# Designing a minibinder against a DUF86 domain-containing protein

The target is a DUF86 domain-containing protein from *Phaeodactylibacter* sp.

Target sequence: MSARPDDRERFIHIIEAIDRIKRFTGEMDFEAFSKDEVVQFAIIKNFEIIGEAAYHLTDEVREANPQVEWKKIMAFRHILVHDYYKINLEIVWKARKNKIDELRKQIKEILAENQ

Starting minibinder: MTDKEKAMKLVNAYLKTHRKAKKALRKKIKKKGNKELLKEADIIFNAYEFMYEIIGDSVEAGDMNYEETKDLLQEVAGHQNEKLGKVIEKLKAQ

A model of the two together, with the target as the first chain:
């Protein structure tokens, strides 16, 4: 296993955050999401967790796995943290649909390769 | 052109403009040697490129018509321009 224990834990945190995003939205559509501030807050927080976990991975791990959009994921978290009142809920919702499944798959593959 | 093709062409135009602005601004910042400002600019460029790509994914999936795509791109680009404006002001103050 080439990943450090701390890096492995951060991969698990990313997977857990993705799974929370999926569980908390369930079968909602965007209209329901746009009216539910509690779910909105929960989803945004979990995107922040994903970006923060990615930020705390070692450079070695990120460089070894360039298939993951590390810089974009971490930068997205930065915007969520520092400009939350300008966050477009539609972008957050679309990130859920368009990005998290591939990320989950990529992280699972990294974990499997580093056993 | 179909509605989807028009929408995707618009997304690609925003990405092209974004990449040009990225290249030009990064060159100016590097010339001044301000590594911290370069990091700040790169956070903005990486985050907004991600957002434009997310919009493009939605267009490809058939989830957005042309008018919806245009409105979202304008909003996202407007926010990006506000943040880049602050970087440019810091660059000029050097």
């Amino acid at each position: 296993m080439s990943a450090r224990p701390d890096d492995r834990e951060r991969f698990i945190h990313i997977i857990e955050a993705i799974d929370r995003i999926k569980r908390f939205t369930g079968e909602m559509d965007f209209e329901a999401f746009s009216k539910d501030e509690v779910v909105q807050f929960a989803i945004i927080k979990n995107f922040e967790i994903i970006g923060e976990a990615a930020y705390h991975l070692t450079d070695e791990v990120r460089e070894a796995n360039p298939q993951v959009e590390w810089k974009k994921i971490m930068a997205f978290r930065h915007i969520l943290v520092h400009d939350y009142y300008k966050i477009n809920l539609e972008i957050v919702w679309k990130a859920r649909k368009n990005k998290i499944d591939e990320l989950r798959k990529q992280i699972k593959e990294i974990l499997a390769e580093n056993q | 052109m179909t509605d989807k093709e028009k929408a995707m062409k618009l997304v690609n135009a925003y990405l092209k403009t974004h990449r040009k602005a990225k290249k030009a601004l990064r060159k100016k910042i590097k010339k001044k040697g301000n590594k911290e400002l370069l990091k700040e600019a790169d956070i903005i460029f990486n985050a907004y490129e991600f957002m434009y790509e997310i919009i493009g994914d939605s267009v490809e999936a058939g989830d957005m018509n042309y008018e919806e795509t245009k409105d979202l791109l304008q909003e996202v680009a407007g926010h990006q321009n506000e943040k880049l404006g602050k970087v440019i002001e810091k660059l000029k103050a050097q």

All structures and binding effects here are model predictions, and experiments might show otherwise.

## H79Q

The binder's H79, on helix 3, only grazes target K86. Under H79Q, predicted affinity holds steady. The glutamine hydrogen-bonds to that lysine's backbone, apparently for little net gain, and the starting sequence remains the working design.

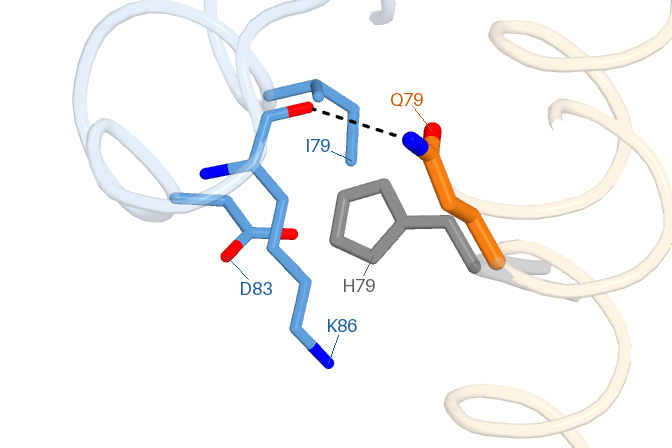
H79Q near target I79, D83 and K86, with the old side chain gray, the new one orange and target residues blue. In every panel, a dashed line is a polar contact in that particular model; only those that persist from model to model count as bonds in the text.

## F50Y

The binder's F50, on helix 2, nestles among target E69, K72, F76 and K99. F50Y appears inconsequential for predicted binding. Tyrosine touches the same residues, suggesting that the ring does the work and the hydroxyl adds little. F50 stays.

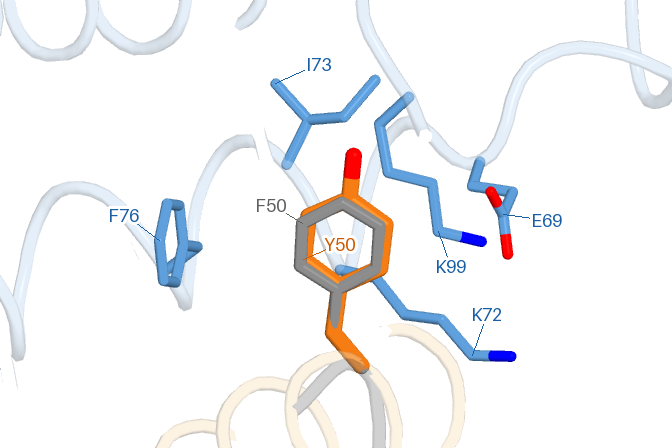
F50Y beside target E69, K72, I73, F76 and K99.

## M64W

M64, in a binder loop, leans against target K94. With M64W, the binder is predicted to fall far short of the working design. Tryptophan still touches K94, and binder D63 gains a salt bridge to it, but binder L72 loses contact with that lysine. The bulky ring may disturb how K94 is seated.

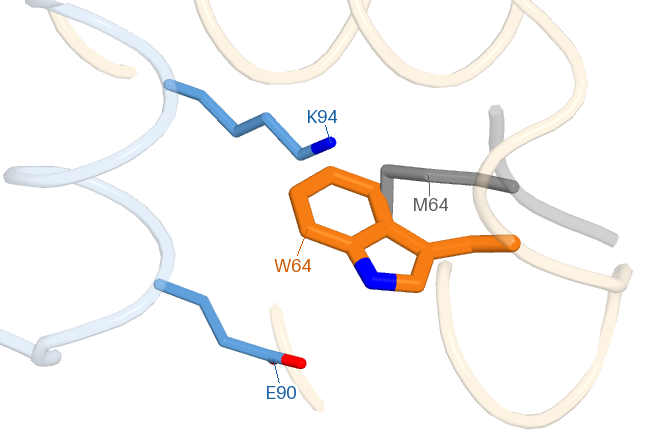
M64W with target E90 and K94.

## I43E

On binder helix 2, I43 rests against target A75 and H78. When I43E is modeled, the complex is greatly destabilized. Glutamate hardly reaches either residue, and its charge is probably a poor substitute for nonpolar packing against an alanine.

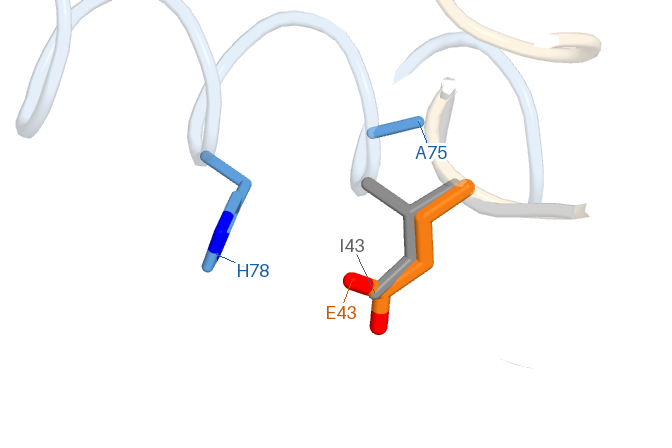
I43E opposite target A75 and H78.

## I43L, E53Y, H79T and K83L

In the binder, I43 meets target A75 and H78, E53 forms a salt bridge with target K72 near the like-charged E69, and H79 brushes target K86. Binder K83 touches target I79 and pairs with target D83. With I43L, E53Y, H79T and K83L together, predicted affinity falls sharply.

L43 keeps the isoleucine's partners, Y53 lies against target K72, and T79 and L83 touch target K86. Binder E49 also loses its salt bridge to K72. Leaving that lysine without its acidic partners may be costly, but no single mutation can be blamed.

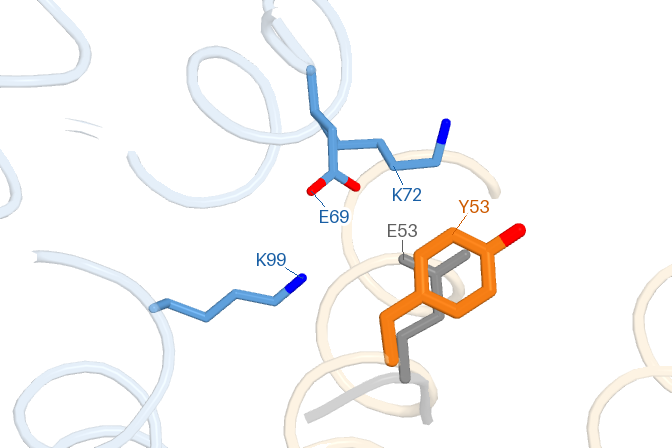
E53Y with target E69, K72 and K99.

## F50M, D57E, S58L and E75K

Binder F50 occupies the site around target F76, while D57 pairs with target K99, and S58 and E75 hydrogen-bond to target N98 and N88, respectively. Under F50M, D57E, S58L and E75K, predicted affinity drops steeply. The model cannot place this binder reliably, so there are no new contacts to read. Removing the ring while altering polar partners may simply be too much.

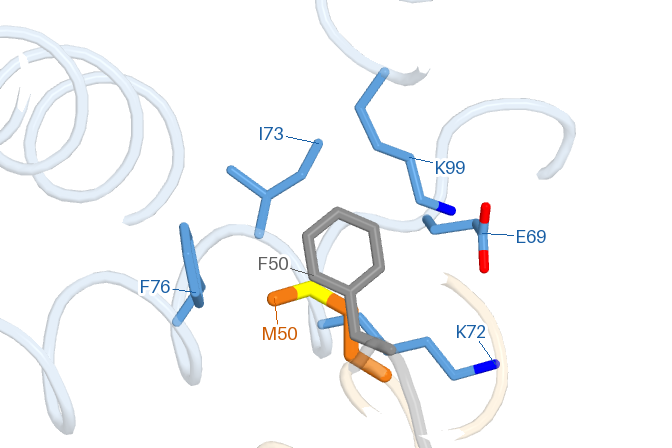
F50M beside target E69, K72, I73, F76 and K99.

## I54Q

Binder I54, on helix 2, fits against target K94, A95 and K99, with a backbone hydrogen bond involving target N98. I54Q appears highly detrimental to predicted binding, and no dependable binding mode emerges. The alanine and the lysines' hydrocarbon stems probably form a greasy seat that suits an amide poorly.

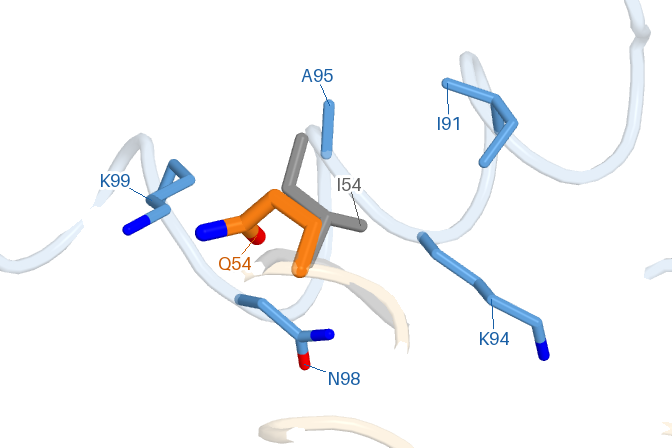
I54Q laid onto the earlier design's pose, with target I91, K94, A95, N98 and K99.

## K83L

K83, on binder helix 3, touches target I79 and forms a salt bridge with target D83. Assessed with K83L alone, the binder outperforms the working design in prediction. Leucine lies against D83, and binder E82 gains packing with target K86. An exposed salt bridge may be worth less here than a snug fit.

K83L enters the working design. It also belonged to the earlier group containing E53Y, which shows how a combination can hide a useful mutation.

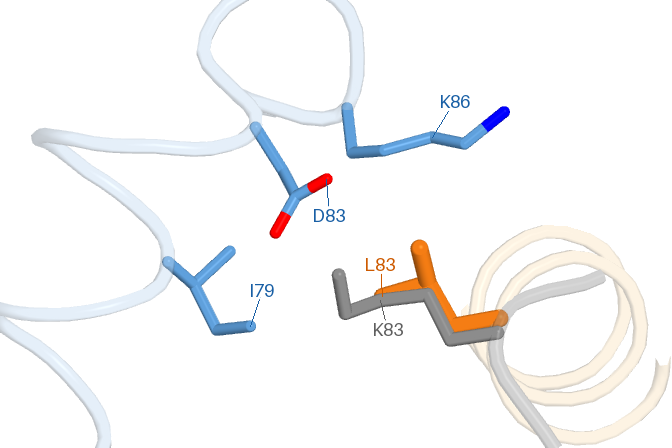
K83L near target I79, D83 and K86.

## F50W

Binder F50 has target E69, K72, F76 and K99 as neighbors. When F50W is modeled, the complex is stabilized. Tryptophan reaches target I73 as well and hydrogen-bonds to E69, although binder E53 loses a salt bridge to K99. The larger indole likely fills the site better and offers a well-placed NH, whereas tyrosine gained no such contacts. F50W is carried forward.

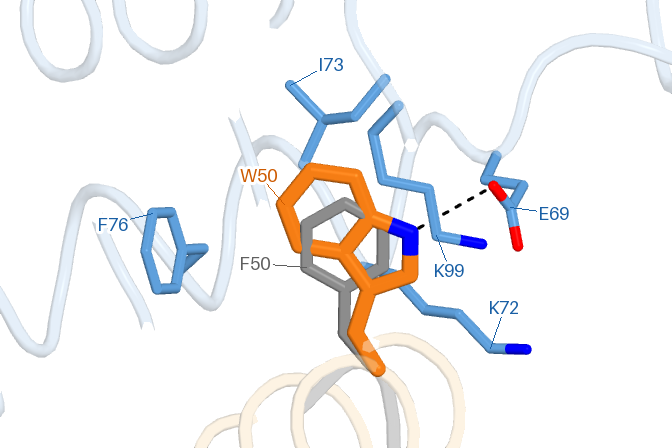
F50W among target E69, K72, I73, F76 and K99.

## N46S, A47Q, W50R and H79Q

Binder N46 touches target K71 and K72, A47 faces target A75 and I79, and W50 fills the site by target F76. Binder H79 now hydrogen-bonds to the target K86 backbone. With N46S, A47Q, W50R and H79Q, predicted affinity plunges, and the binder's placement becomes uncertain.

Arginine between target lysines and glutamine in an alanine's space are both plausible culprits. H79Q was neutral earlier, but the other effects cannot be separated.

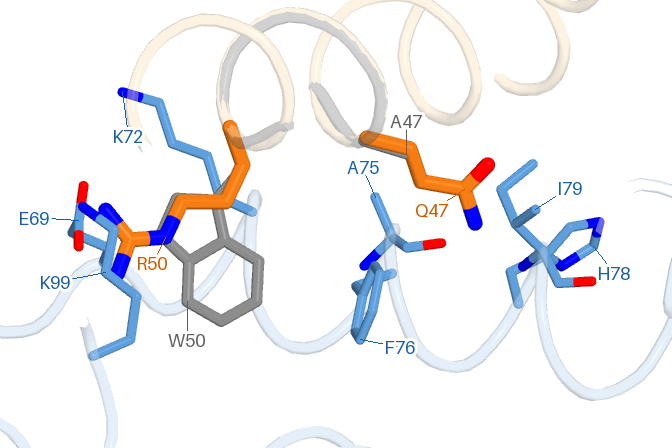
W50R and A47Q laid onto the earlier design's pose, with target E69, K72, A75, F76, H78, I79 and K99.

## H18N, E36K, N46V and H79N

Binder H18, on helix 1, and E36, on helix 2, make no lasting target contact. N46 lies against target K71 and K72, and H79 engages target K86. Under H18N, E36K, N46V and H79N, predicted affinity goes up.

V46 adds target A75 to its neighbors, N79 keeps the hydrogen bond to the K86 backbone, and N18 and K36 stay clear of the target. Binder W50 and L83 gain packing with target E69 and K86, respectively. Valine's nonpolar fit is an attractive explanation, but the credit belongs to the group, all of which joins the working design.

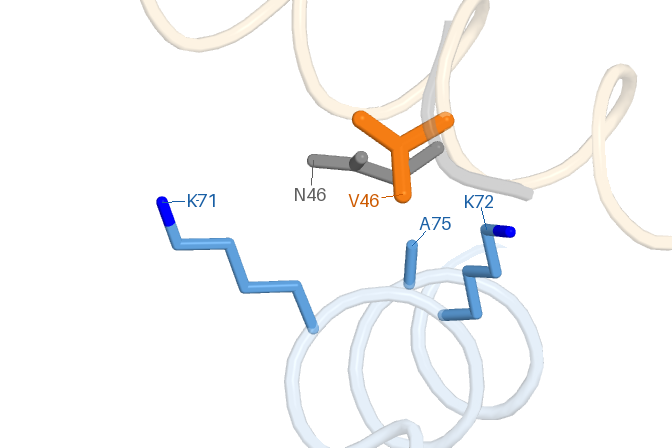
N46V with target K71, K72 and A75.

## Y48Q

In the working design, Y48 on helix 2 touches target I79. Y48Q appears detrimental to predicted binding. Glutamine makes no persistent target contact, and binder W50 loses its packing against target E69. The ring probably helps cover I79 and may steady the neighboring interface, so Y48 stays.

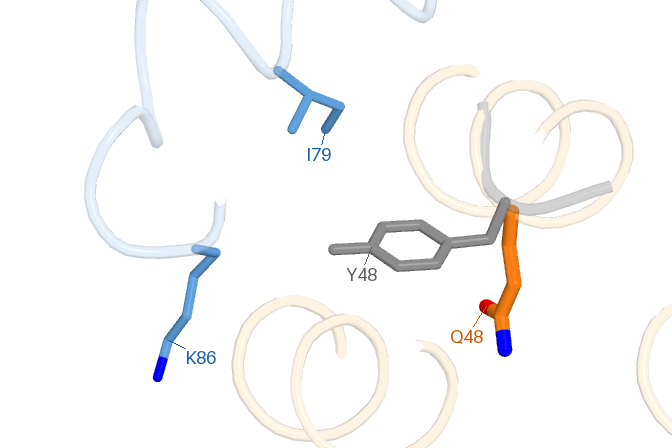
Y48Q near target I79 and K86.

## V76F

Binder V76, on helix 3, sits against target I91. Evaluated with V76F, the binder is predicted to do far worse than the working design. Phenylalanine touches target N88 as well as I91, and binder M51 and I54 pick up contacts. However, binder L72, Y48 and W50 lose packing with target I91, I79 and E69, respectively. The ring seems too large, rearranging a surface that already fitted.

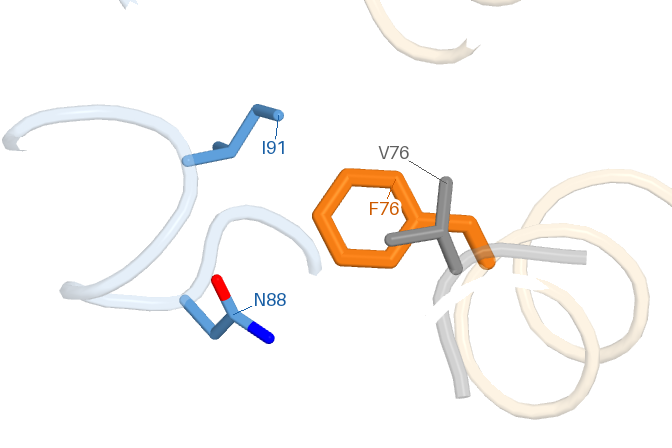
V76F against target N88 and I91.

## I43T, V46A, W50Y and E75Q

Binder I43 and V46 flank target A75, W50 spans the site from target E69 to F76, and E75 hydrogen-bonds to target N88. When I43T, V46A, W50Y and E75Q are modeled, the complex is strongly destabilized.

T43 and Q75 keep their predecessors' partners, but A46 scarcely reaches the target, and Y50 lacks both the target I73 contact and the E69 hydrogen bond. Thinner packing along helix 2 is a likely cause, though the mutations' shares are unknown.

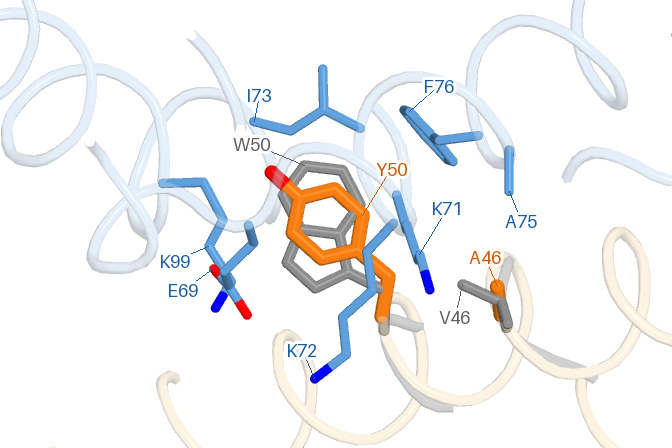
W50Y and V46A with target E69, K71, K72, I73, A75, F76 and K99.

## I43V, A47L, E53D and E82M

Binder I43 and A47 both meet target A75, while E53 and E82 form salt bridges with target K72 and K86, respectively. With I43V, A47L, E53D and E82M, predicted affinity falls a long way, and the model finds no convincing arrangement. Leucine might crowd the alanine's space, and shortening or removing the acids could weaken their pairings, but neither idea is tested separately.

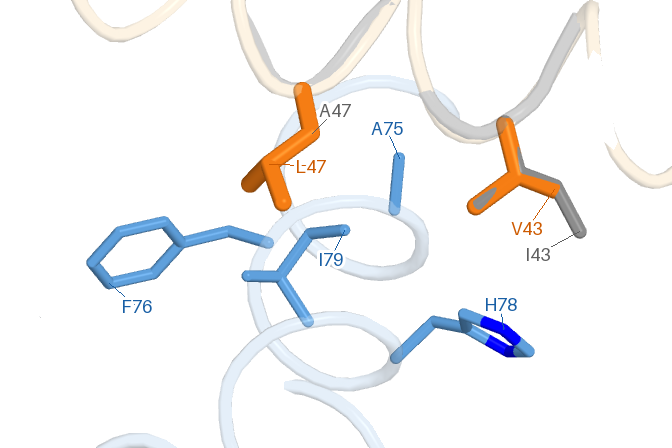
A47L and I43V laid onto the earlier design's pose, with target A75, F76, H78 and I79.

## S58A

Binder S58, on helix 2, touches target K94 and hydrogen-bonds to target N98. Under S58A, predicted affinity goes down. Alanine keeps the K94 contact but cannot make the hydrogen bond, and the backbone bond between binder I54 and N98 also disappears. The hydroxyl probably holds the asparagine in position, so S58 is kept.

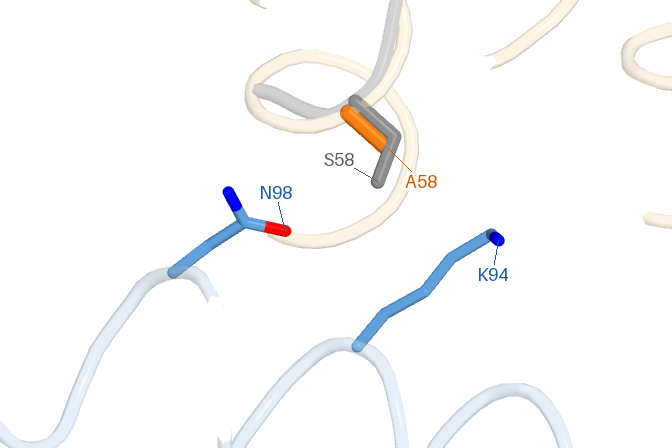
S58A with target K94 and N98.

## What this target wants from a binder

The best design carries H18N, E36K, N46V, F50W, H79N and K83L. It is predicted to bind far better than the starting sequence, with a confidently modeled interface.

Final minibinder: MTDKEKAMKLVNAYLKTNRKAKKALRKKIKKKGNKKLLKEADIIFVAYEWMYEIIGDSVEAGDMNYEETKDLLQEVAGNQNELLGKVIEKLKAQ

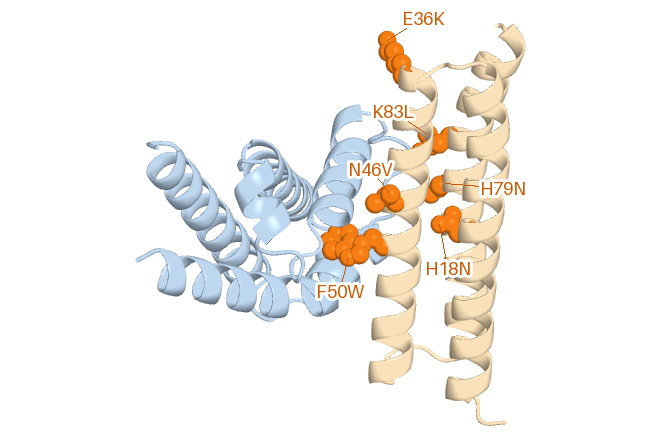
The final complex, with the target pale blue, the binder pale orange and side chains that differ from the start as orange spheres.

The predictions favor a closely fitted nonpolar face on binder helix 2. They prefer tryptophan at 50, reaching target I73 and F76 while hydrogen-bonding to E69, along with isoleucines at 43 and 54 and tyrosine at 48. V46 and the small A47 sit well against target A75, though neither is tested alone. On helix 3, a compact V76 suits target I91, which binder M51, I55 and L72 also cover, and leucine is preferred to lysine at 83.

Around this core, the favored design keeps the S58 hydroxyl for target N98, and E75 and N79 for hydrogen bonds to target N88 and K86. Its acids meet target lysines: E49 and E53 with K72, D57 with K99, D63 with K97, and E82 with K86. These salt bridges recur in the models, but their individual worth is untested.

The predictions argue against charge at binder position 43, a polar amide at 48 or 54, large aromatics at 64 or 76, and losing the hydroxyl at 58. Added bulk pays at position 50, where there seems to be room, but is disfavored where it displaces neighboring contacts.